# Recognizing Aromatic Rings and Arginines on a Thermoplasma START Domain

A surface that mixes exposed aromatic rings with arginines poses two chemical problems at once. The rings offer nonpolar faces to be covered, while the charged groups need polar partners or continued access to water. The target here, a coenzyme Q-binding protein COQ10 START domain-containing protein from Thermoplasma, presented such a surface to an 87-residue helical minibinder. Nothing was measured in a laboratory: all structures were computed, and each effect was judged from the predicted interface.

Target sequence: MITFRKRVEIEADPAEVFRVISDPWRITEFWKGTRQVIEDGDFYRIRFAFPAWGLMSFHPDAERMTVLTSYLKGPVRGSKVDAVLVSSGKTVLQTEWNVRLSFYLRPFERRIASHFESGADHAINRIKESVEKDKK

Starting binder: QSERDKNEAYEAFSRAVEIAEDVEDPETKGRLAKALLRIAFLFEFIDYALIASLLSSAIENATSPSDLASRLENTAEKLQKIKERLQ

Folding the sequences together gives this model.
């Protein structure tokens, strides 16, 4: 089980951050481990940087300002929750991962987990940069 | 290499992984895991159309999980030899 949480402060209205993270067609812009997103009925087929396709569901919740991504098939299975929070008057973007690797990848779990944590940190900073640029 | 060929190779690999994950015999499942890992690392060096063809053939022609393991081990060996000749 790979579990971690990353967060970043964003100088923007929470609604602007939520609008960006709730758009499934911008995932590949920020999350570089995901190379392609294709609509497949109620789900999305995704192509990872690693040689595998996956299947995900994508559930924005505007009331909670969260996006639940569930990885249903592929090299990674489980969930991540992206949340827009207000903490001490500041907008914070948080991503929380709870995922497992496919059985043939488990011997490399520690290395892959480190890669996921670094990639998530870079992704939320890309989101921050994008939203803060658009504000100006 | 075309994006269609890449998609076909990824899809064939994903099918093989799904079959292997459901295998109950630990020895056979271990053989499948090692073969799949070897093949995964060869994707960068080998034409996607060839990978797709060999994986699809292995899946379609396998008569048992153990037979699939043997076919994927042979595929990994063949791809490794091709990589070595290209270098």
């Amino acid at each position: 089980m790979i579990t971690f949480r990353k967060r970043v402060e964003i100088e923007a209205d929470p609604a602007e951050v939520f609008r960006v993270i709730s758009d499934p067609w911008r995932i590949t812009e920020f999350w570089k481990g995901t190379r392609q997103v294709i609509e497949d009925g109620d789900f999305y087929r995704i192509r990872f940087a690693f040689p595998a396709w996956g299947l995900m569901s994508f559930h924005p919740d505007a009331e909670r300002m969260t996006v639940l991504t569930s990885y249903l098939k592929g090299p990674v299975r489980g969930s991540k929750v992206d949340a827009v929070l207000v903490s001490s008057g500041k907008t914070v973007l948080q991503t929380e991962w709870n995922v497992r690797l496919s059985f043939y990848l488990r011997p490399f779990e520690r290395r892959i987990a480190s890669h996921f944590e670094s990639g998530a940190d870079h992704a939320i900073n890309r989101i921050k940069e994008s939203v803060e640029k658009d504000k100006k | 290499q075309s994006e269609r060929d890449k998609n076909e190779a990824y899809e064939a690999f994903s099918r093989a992984v799904e079959i292997a994950e459901d295998v109950e015999d630990p020895e056979t499942k271990g053989r499948l895991a090692k073969a799949l890992l070897r093949i995964a690392f060869l994707f960068e060096f080998i034409d996607y159309a060839l990978i797709a063809s060999l994986l699809s053939s292995a899946i379609e022609n396998a008569t048992s999980p153990s037979d699939l393991a043997s076919r994927l081990e042979n595929t990994a060996e063949k791809l490794q030899k091709i990589k070595e000749r290209l270098q």

In the starting model, the binder's first helix ran from the target's Arg45, Arg47 and Trp53 to its Arg77, Phe103 and Tyr104. The second helix shared those last two rings and also reached target Phe50, Pro51 and Phe108. Each mutant was compared with the parent sequence, meaning the best design up to that point.

## The Phe50–Trp53 segment and the Phe103–Tyr104 pair

With Y10L and A40V, the binder was expected to bind about as tightly as before. Leu10 kept the tyrosine's packing against target Pro51, Ala52 and Trp53 but lost Arg47, while Val40 touched Pro51 instead of Phe50. An aromatic ring at position 10 appeared dispensable. The parent sequence stayed.

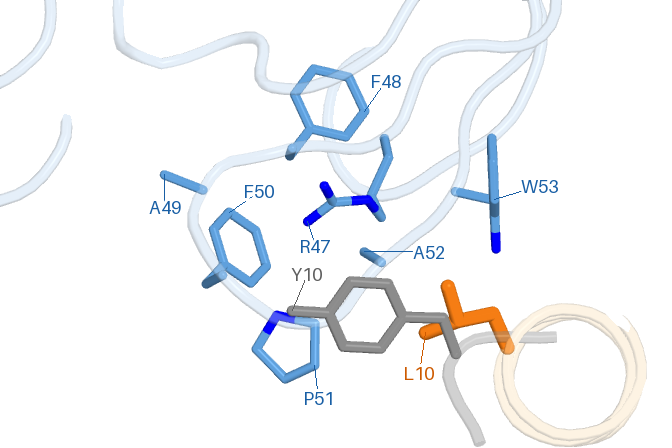
Y10L beside target Arg47 and Phe50–Trp53, with the old side chain gray, the new one orange and target residues blue, as in all close-ups. Here and below, any dashes link polar atoms that lie close in one sampled model; the discussion ignores those that don't recur across predictions.

For K29A with A33S, the prediction was a setback. Binder Lys29 had lain against target Phe103, and Ala33 against both Phe103 and Tyr104; the mutant had no reliable pose. Removing lysine's long hydrocarbon stem or placing a hydroxyl against the rings could each have been responsible.

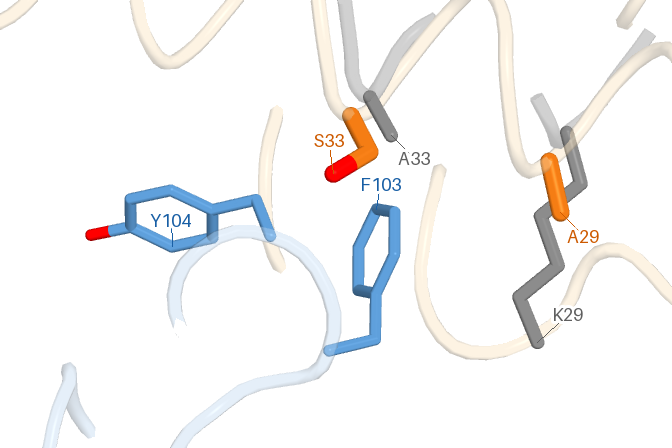
K29A and A33S beside target Phe103 and Tyr104.

K6L with A20G gave a better predicted binder, which became the parent sequence. Lys6 had sat near target Arg47, so neutral leucine plausibly relieved repulsion, though it made no persistent contact. Gly20 only grazed Phe103, where alanine had packed. Meanwhile, binder Glu18 formed a salt bridge with target Arg77, and Glu21 gained hydrogen bonds to Ser102 and the Phe103 backbone.

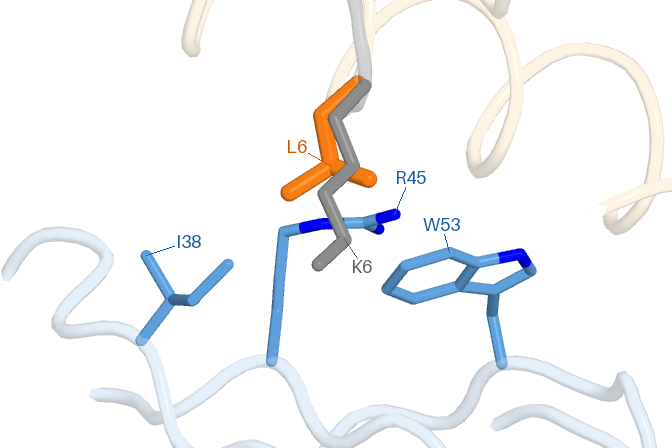
K6L with target Ile38, Arg45 and Trp53, the old binder laid onto the new pose.

Y10A, S14T, L32I and L37I were evaluated together, and the computed verdict was favorable. Ala10 still touched target Trp53, and Thr14 restored a hydrogen bond to its backbone that Ser14 had by then lost. The isoleucines kept the leucines' partners: Phe103 for position 32, Tyr104 and Phe108 for 37.

Binder Phe13 gained contact with target Pro51 and Ala52, and Ala40 with Pro51, suggesting that the smaller residue 10 let the helices settle closer. The Glu18 salt bridge, Glu21's bond to the Phe103 backbone and Leu36's packing on that ring lapsed. All four changes were carried forward.

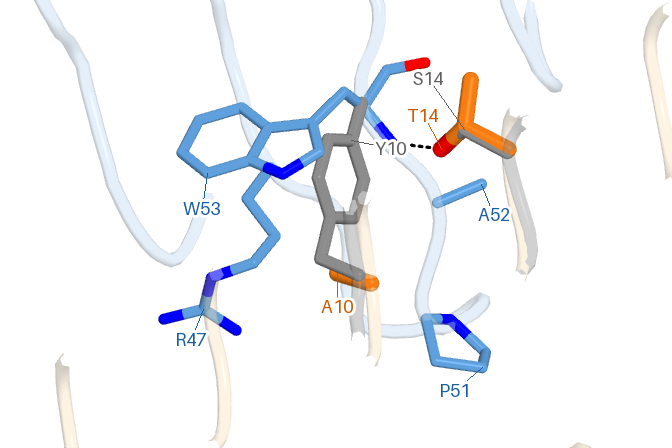
Y10A and S14T with target Arg47 and Pro51–Trp53, the old binder laid onto the new pose.

## Around Phe103 and Tyr104, and a binder loop

Upon G20M and K29V, the complex was predicted to form far less readily. Both binder positions had faced target Phe103, and no dependable pose remained. Methionine may have crowded the ring, or the short, branched valine may have covered it less well than lysine.

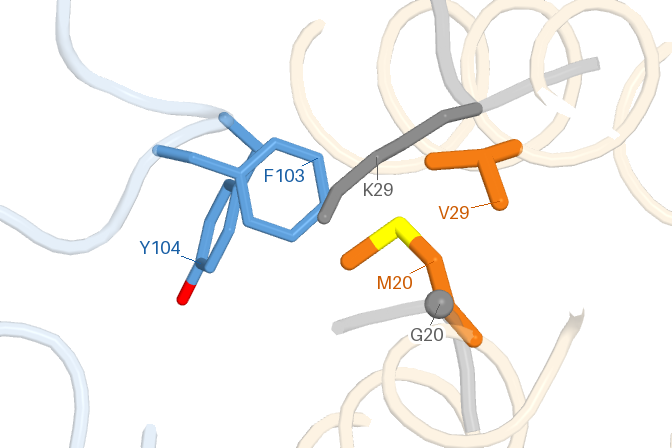
G20M and K29V beside target Phe103 and Tyr104.

F45Y was predicted to make the binder less potent than the parent sequence. Neither ring at this binder loop position held a contact with the target. Binder Ala10 gained target Ala52 while Phe13 lost Pro51, but these shifts did not clearly explain the cost of one hydroxyl.

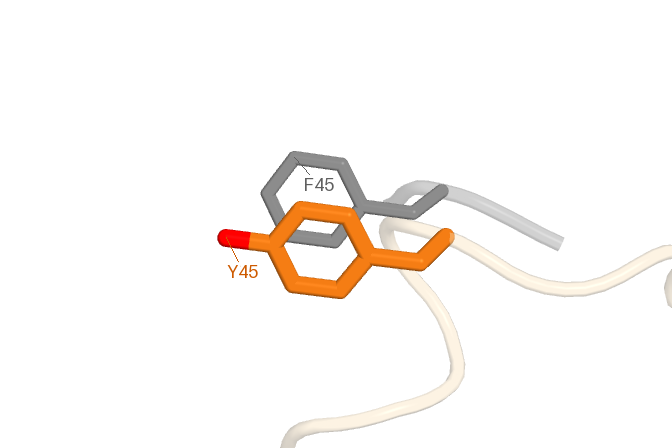
F45Y, with no target residue near enough to draw.

With V17M, K29R, L36F and I37F, the binder was expected to bind far less tightly. The original residues all lay at or near the target's Phe103, Tyr104 and Phe108 cluster, and every replacement was larger. The mutant could not be placed with confidence, which suggested overpacking without identifying a culprit.

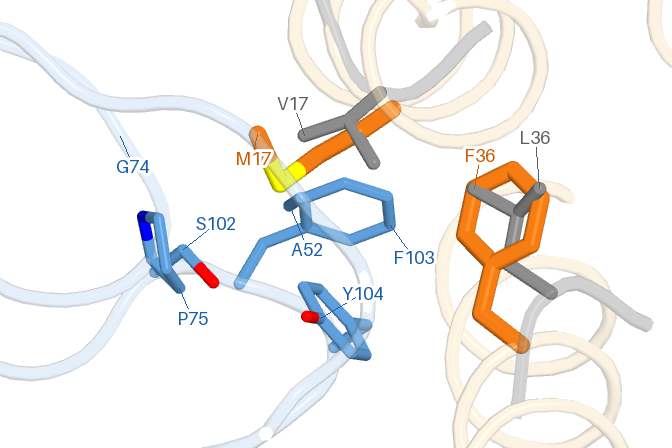
V17M and L36F near target Ala52, Gly74 and Ser102–Tyr104.

For V17A with D22E, the prediction was an improvement, and both changes were retained. Ala17 still packed against target Tyr104, while position 22 remained out of contact. Binder Phe13 exchanged target Pro51 for Phe50, which Ala40 also reached; Glu3 lost a hydrogen bond to Gln36, and Ala10 left Trp53. The smaller residue 17 may have allowed a closer seating on the rings.

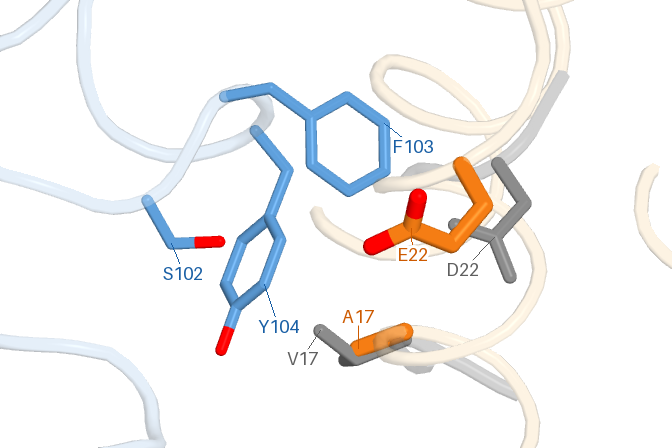
V17A and D22E with target Ser102, Phe103 and Tyr104.

## The ends of the site and the binder's other surfaces

N7D, G20A, I37M and S56A gave a worse predicted binder, despite new contacts. Asp7 traded asparagine's side-chain hydrogen bonds to target Gln36 and Arg47 for a salt bridge with Arg47. Ala20 packed on Phe103, Met37 additionally reached Leu105, and position 56 stayed clear of the target. However, binder Glu21 lost its bond to Ser102 and Ile32 left Phe103. The added contacts apparently did not repay those displaced.

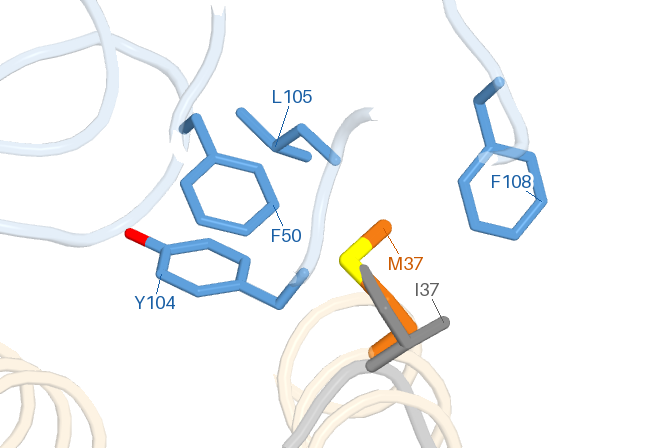
I37M among target Phe50, Tyr104, Leu105 and Phe108.

I19L, T28I and E77D were evaluated together, and the computed verdict was neutral. None of these binder positions held a target contact. Elsewhere, packing of Ala10 on target Arg47 and Leu36 on Tyr104 may have offset the loss of Glu21's bond to Ser102. The parent sequence stayed.

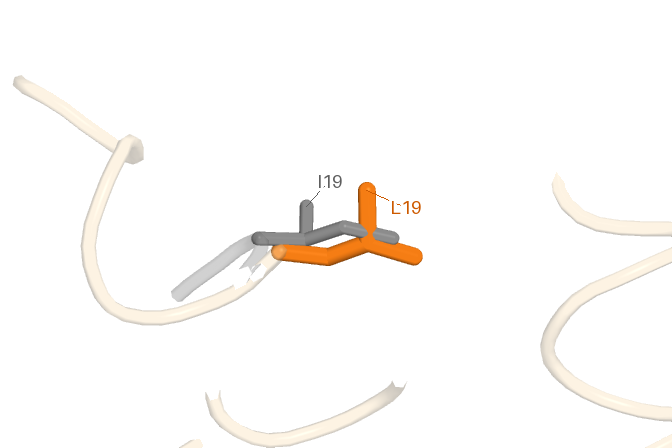
I19L, with no target residue near enough to draw.

Upon E8K and T28I, the complex was predicted to form about as readily. Neither binder position engaged the target before or after, which probably explained why even a charge reversal was tolerated. Neither change was kept.

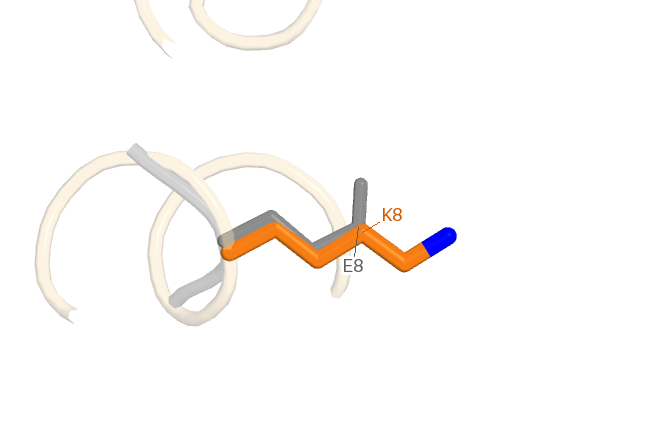
E8K, with no target residue near enough to draw.

## The first helix and the target's arginines

N7S, A17W, E21I and A33F were predicted to make the binder far less potent. No reliable pose emerged. Serine shortened the residue that had bonded to target Gln36 and Arg47, and isoleucine could not reproduce Glu21's polar contacts with Arg77 and Ser102. Large rings also replaced two alanines lying against Tyr104, so lost bonds and crowding were both plausible causes.

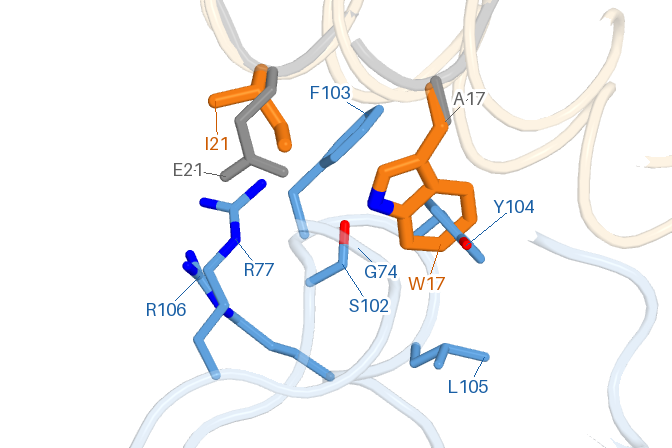
E21I and A17W near target Arg77 and Ser102–Arg106, the mutant laid onto the earlier design's pose.

With R4E, F41S and E60D, the binder was expected to bind more tightly, and this mutant became the parent sequence. None of the three positions contacted the target steadily, and the only gain was binder Leu36 packing on target Tyr104. A more negative binder might suit the arginine-rich site, but direct contacts left the result largely unexplained.

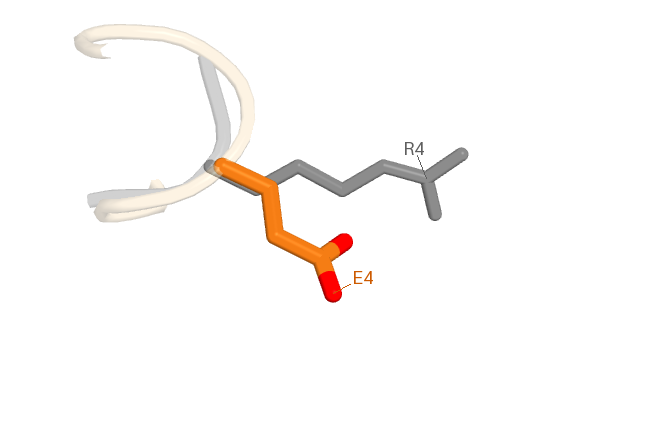
R4E, with no target residue near enough to draw.

For E11F with A40P, the prediction was a large setback. Binder Glu11 had paired with target Arg45 and packed on Trp53, while Ala40 had fitted against Phe50 and Pro51. Phenylalanine could not form that salt bridge, and proline probably distorted the second helix. The model found no convincing pose.

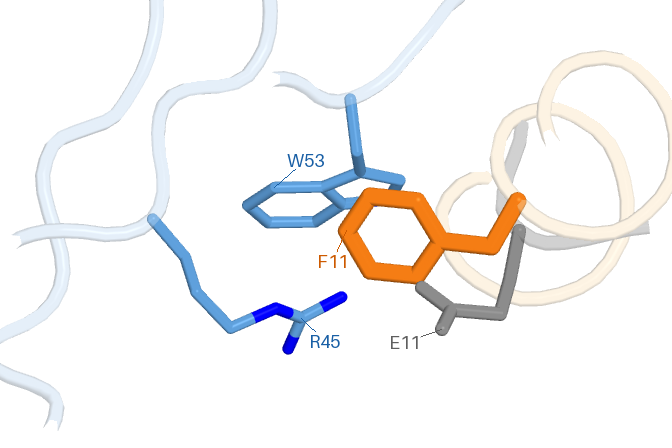
E11F beside target Arg45 and Trp53, the mutant laid onto the earlier design's pose.

N7M, E21L, L36K and I37M gave a far worse predicted binder, with no trustworthy pose. Nonpolar replacements removed Asn7's side-chain hydrogen bonds and Glu21's bonds to target Arg77, Arg106 and Ser102. Lys36 brought charge where leucine had covered Phe103 and Tyr104, and Met37 altered the residue facing Phe108. Mismatched polarity was a likely cause, though no single change could be blamed.

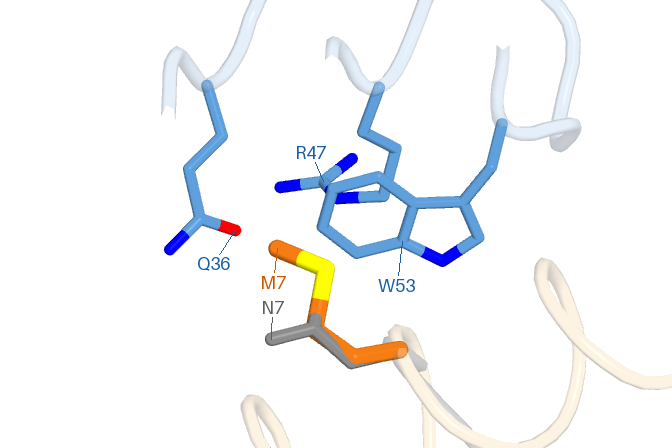
N7M near target Gln36, Arg47 and Trp53, the mutant laid onto the earlier design's pose.

## The third helix

A52E was evaluated alone, and the computed verdict was favorable, so it was kept. Binder position 52 made no lasting target contact as either residue, although Ala10 gained packing on target Pro51. Long-range attraction to the arginines or an effect on the binder's fold was possible, but the contacts established neither.

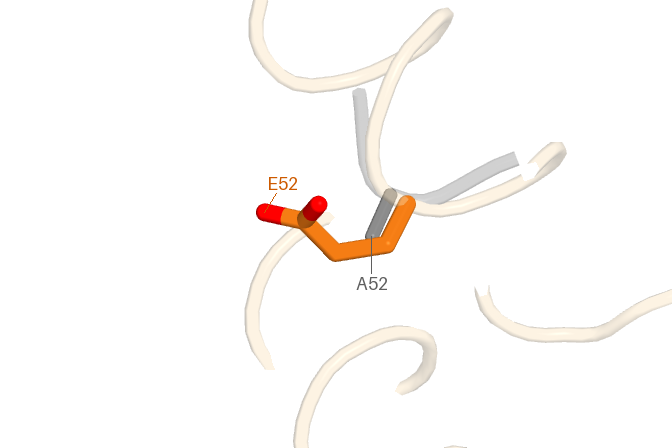
Binder A52E, with no target residue near enough to draw.

## The assembled interface

This mutant was the best design overall, with a confidently modelled interface and a prediction far better than the starting binder's. It carried R4E, K6L, Y10A, S14T, V17A, A20G, D22E, L32I, L37I, F41S, A52E and E60D.

Final binder: QSEEDLNEAAEAFTRAAEIGEEVEDPETKGRIAKALIRIASLFEFIDYALIESLLSSAIDNATSPSDLASRLENTAEKLQKIKERLQ

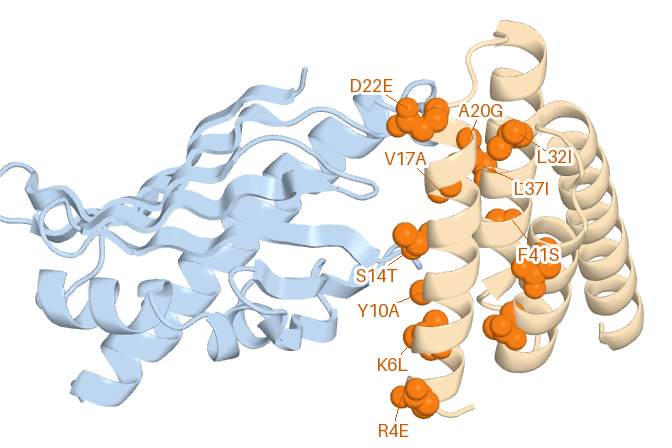
The final complex, with the target pale blue, the binder pale orange and side chains differing from the start shown as orange spheres.

The predictions favored a low, nonpolar surface against the target's rings: small residues at binder positions 10, 17, 20, 33 and 40, surrounded by Phe13, Ile32, Leu36, Ile37 and Phe43, with Lys29 lying on target Phe103. They also favored matched polar partners, namely Asn7 for target Gln36 and Arg47, Thr14 for the Trp53 backbone, and glutamates at 3, 11, 18 and 21 for Arg47, Arg45 and Arg77. Position 6, near Arg47, appeared better neutral than positive.

The predictions disfavored bulk against target Phe103 and Tyr104, nonpolar replacements for binder Asn7, Glu11 or Glu21, substitution of Lys29, charge at 36, proline at 40 and tyrosine at 45. Because most changes came in groups, these preferences were better supported as a pattern than at any one position.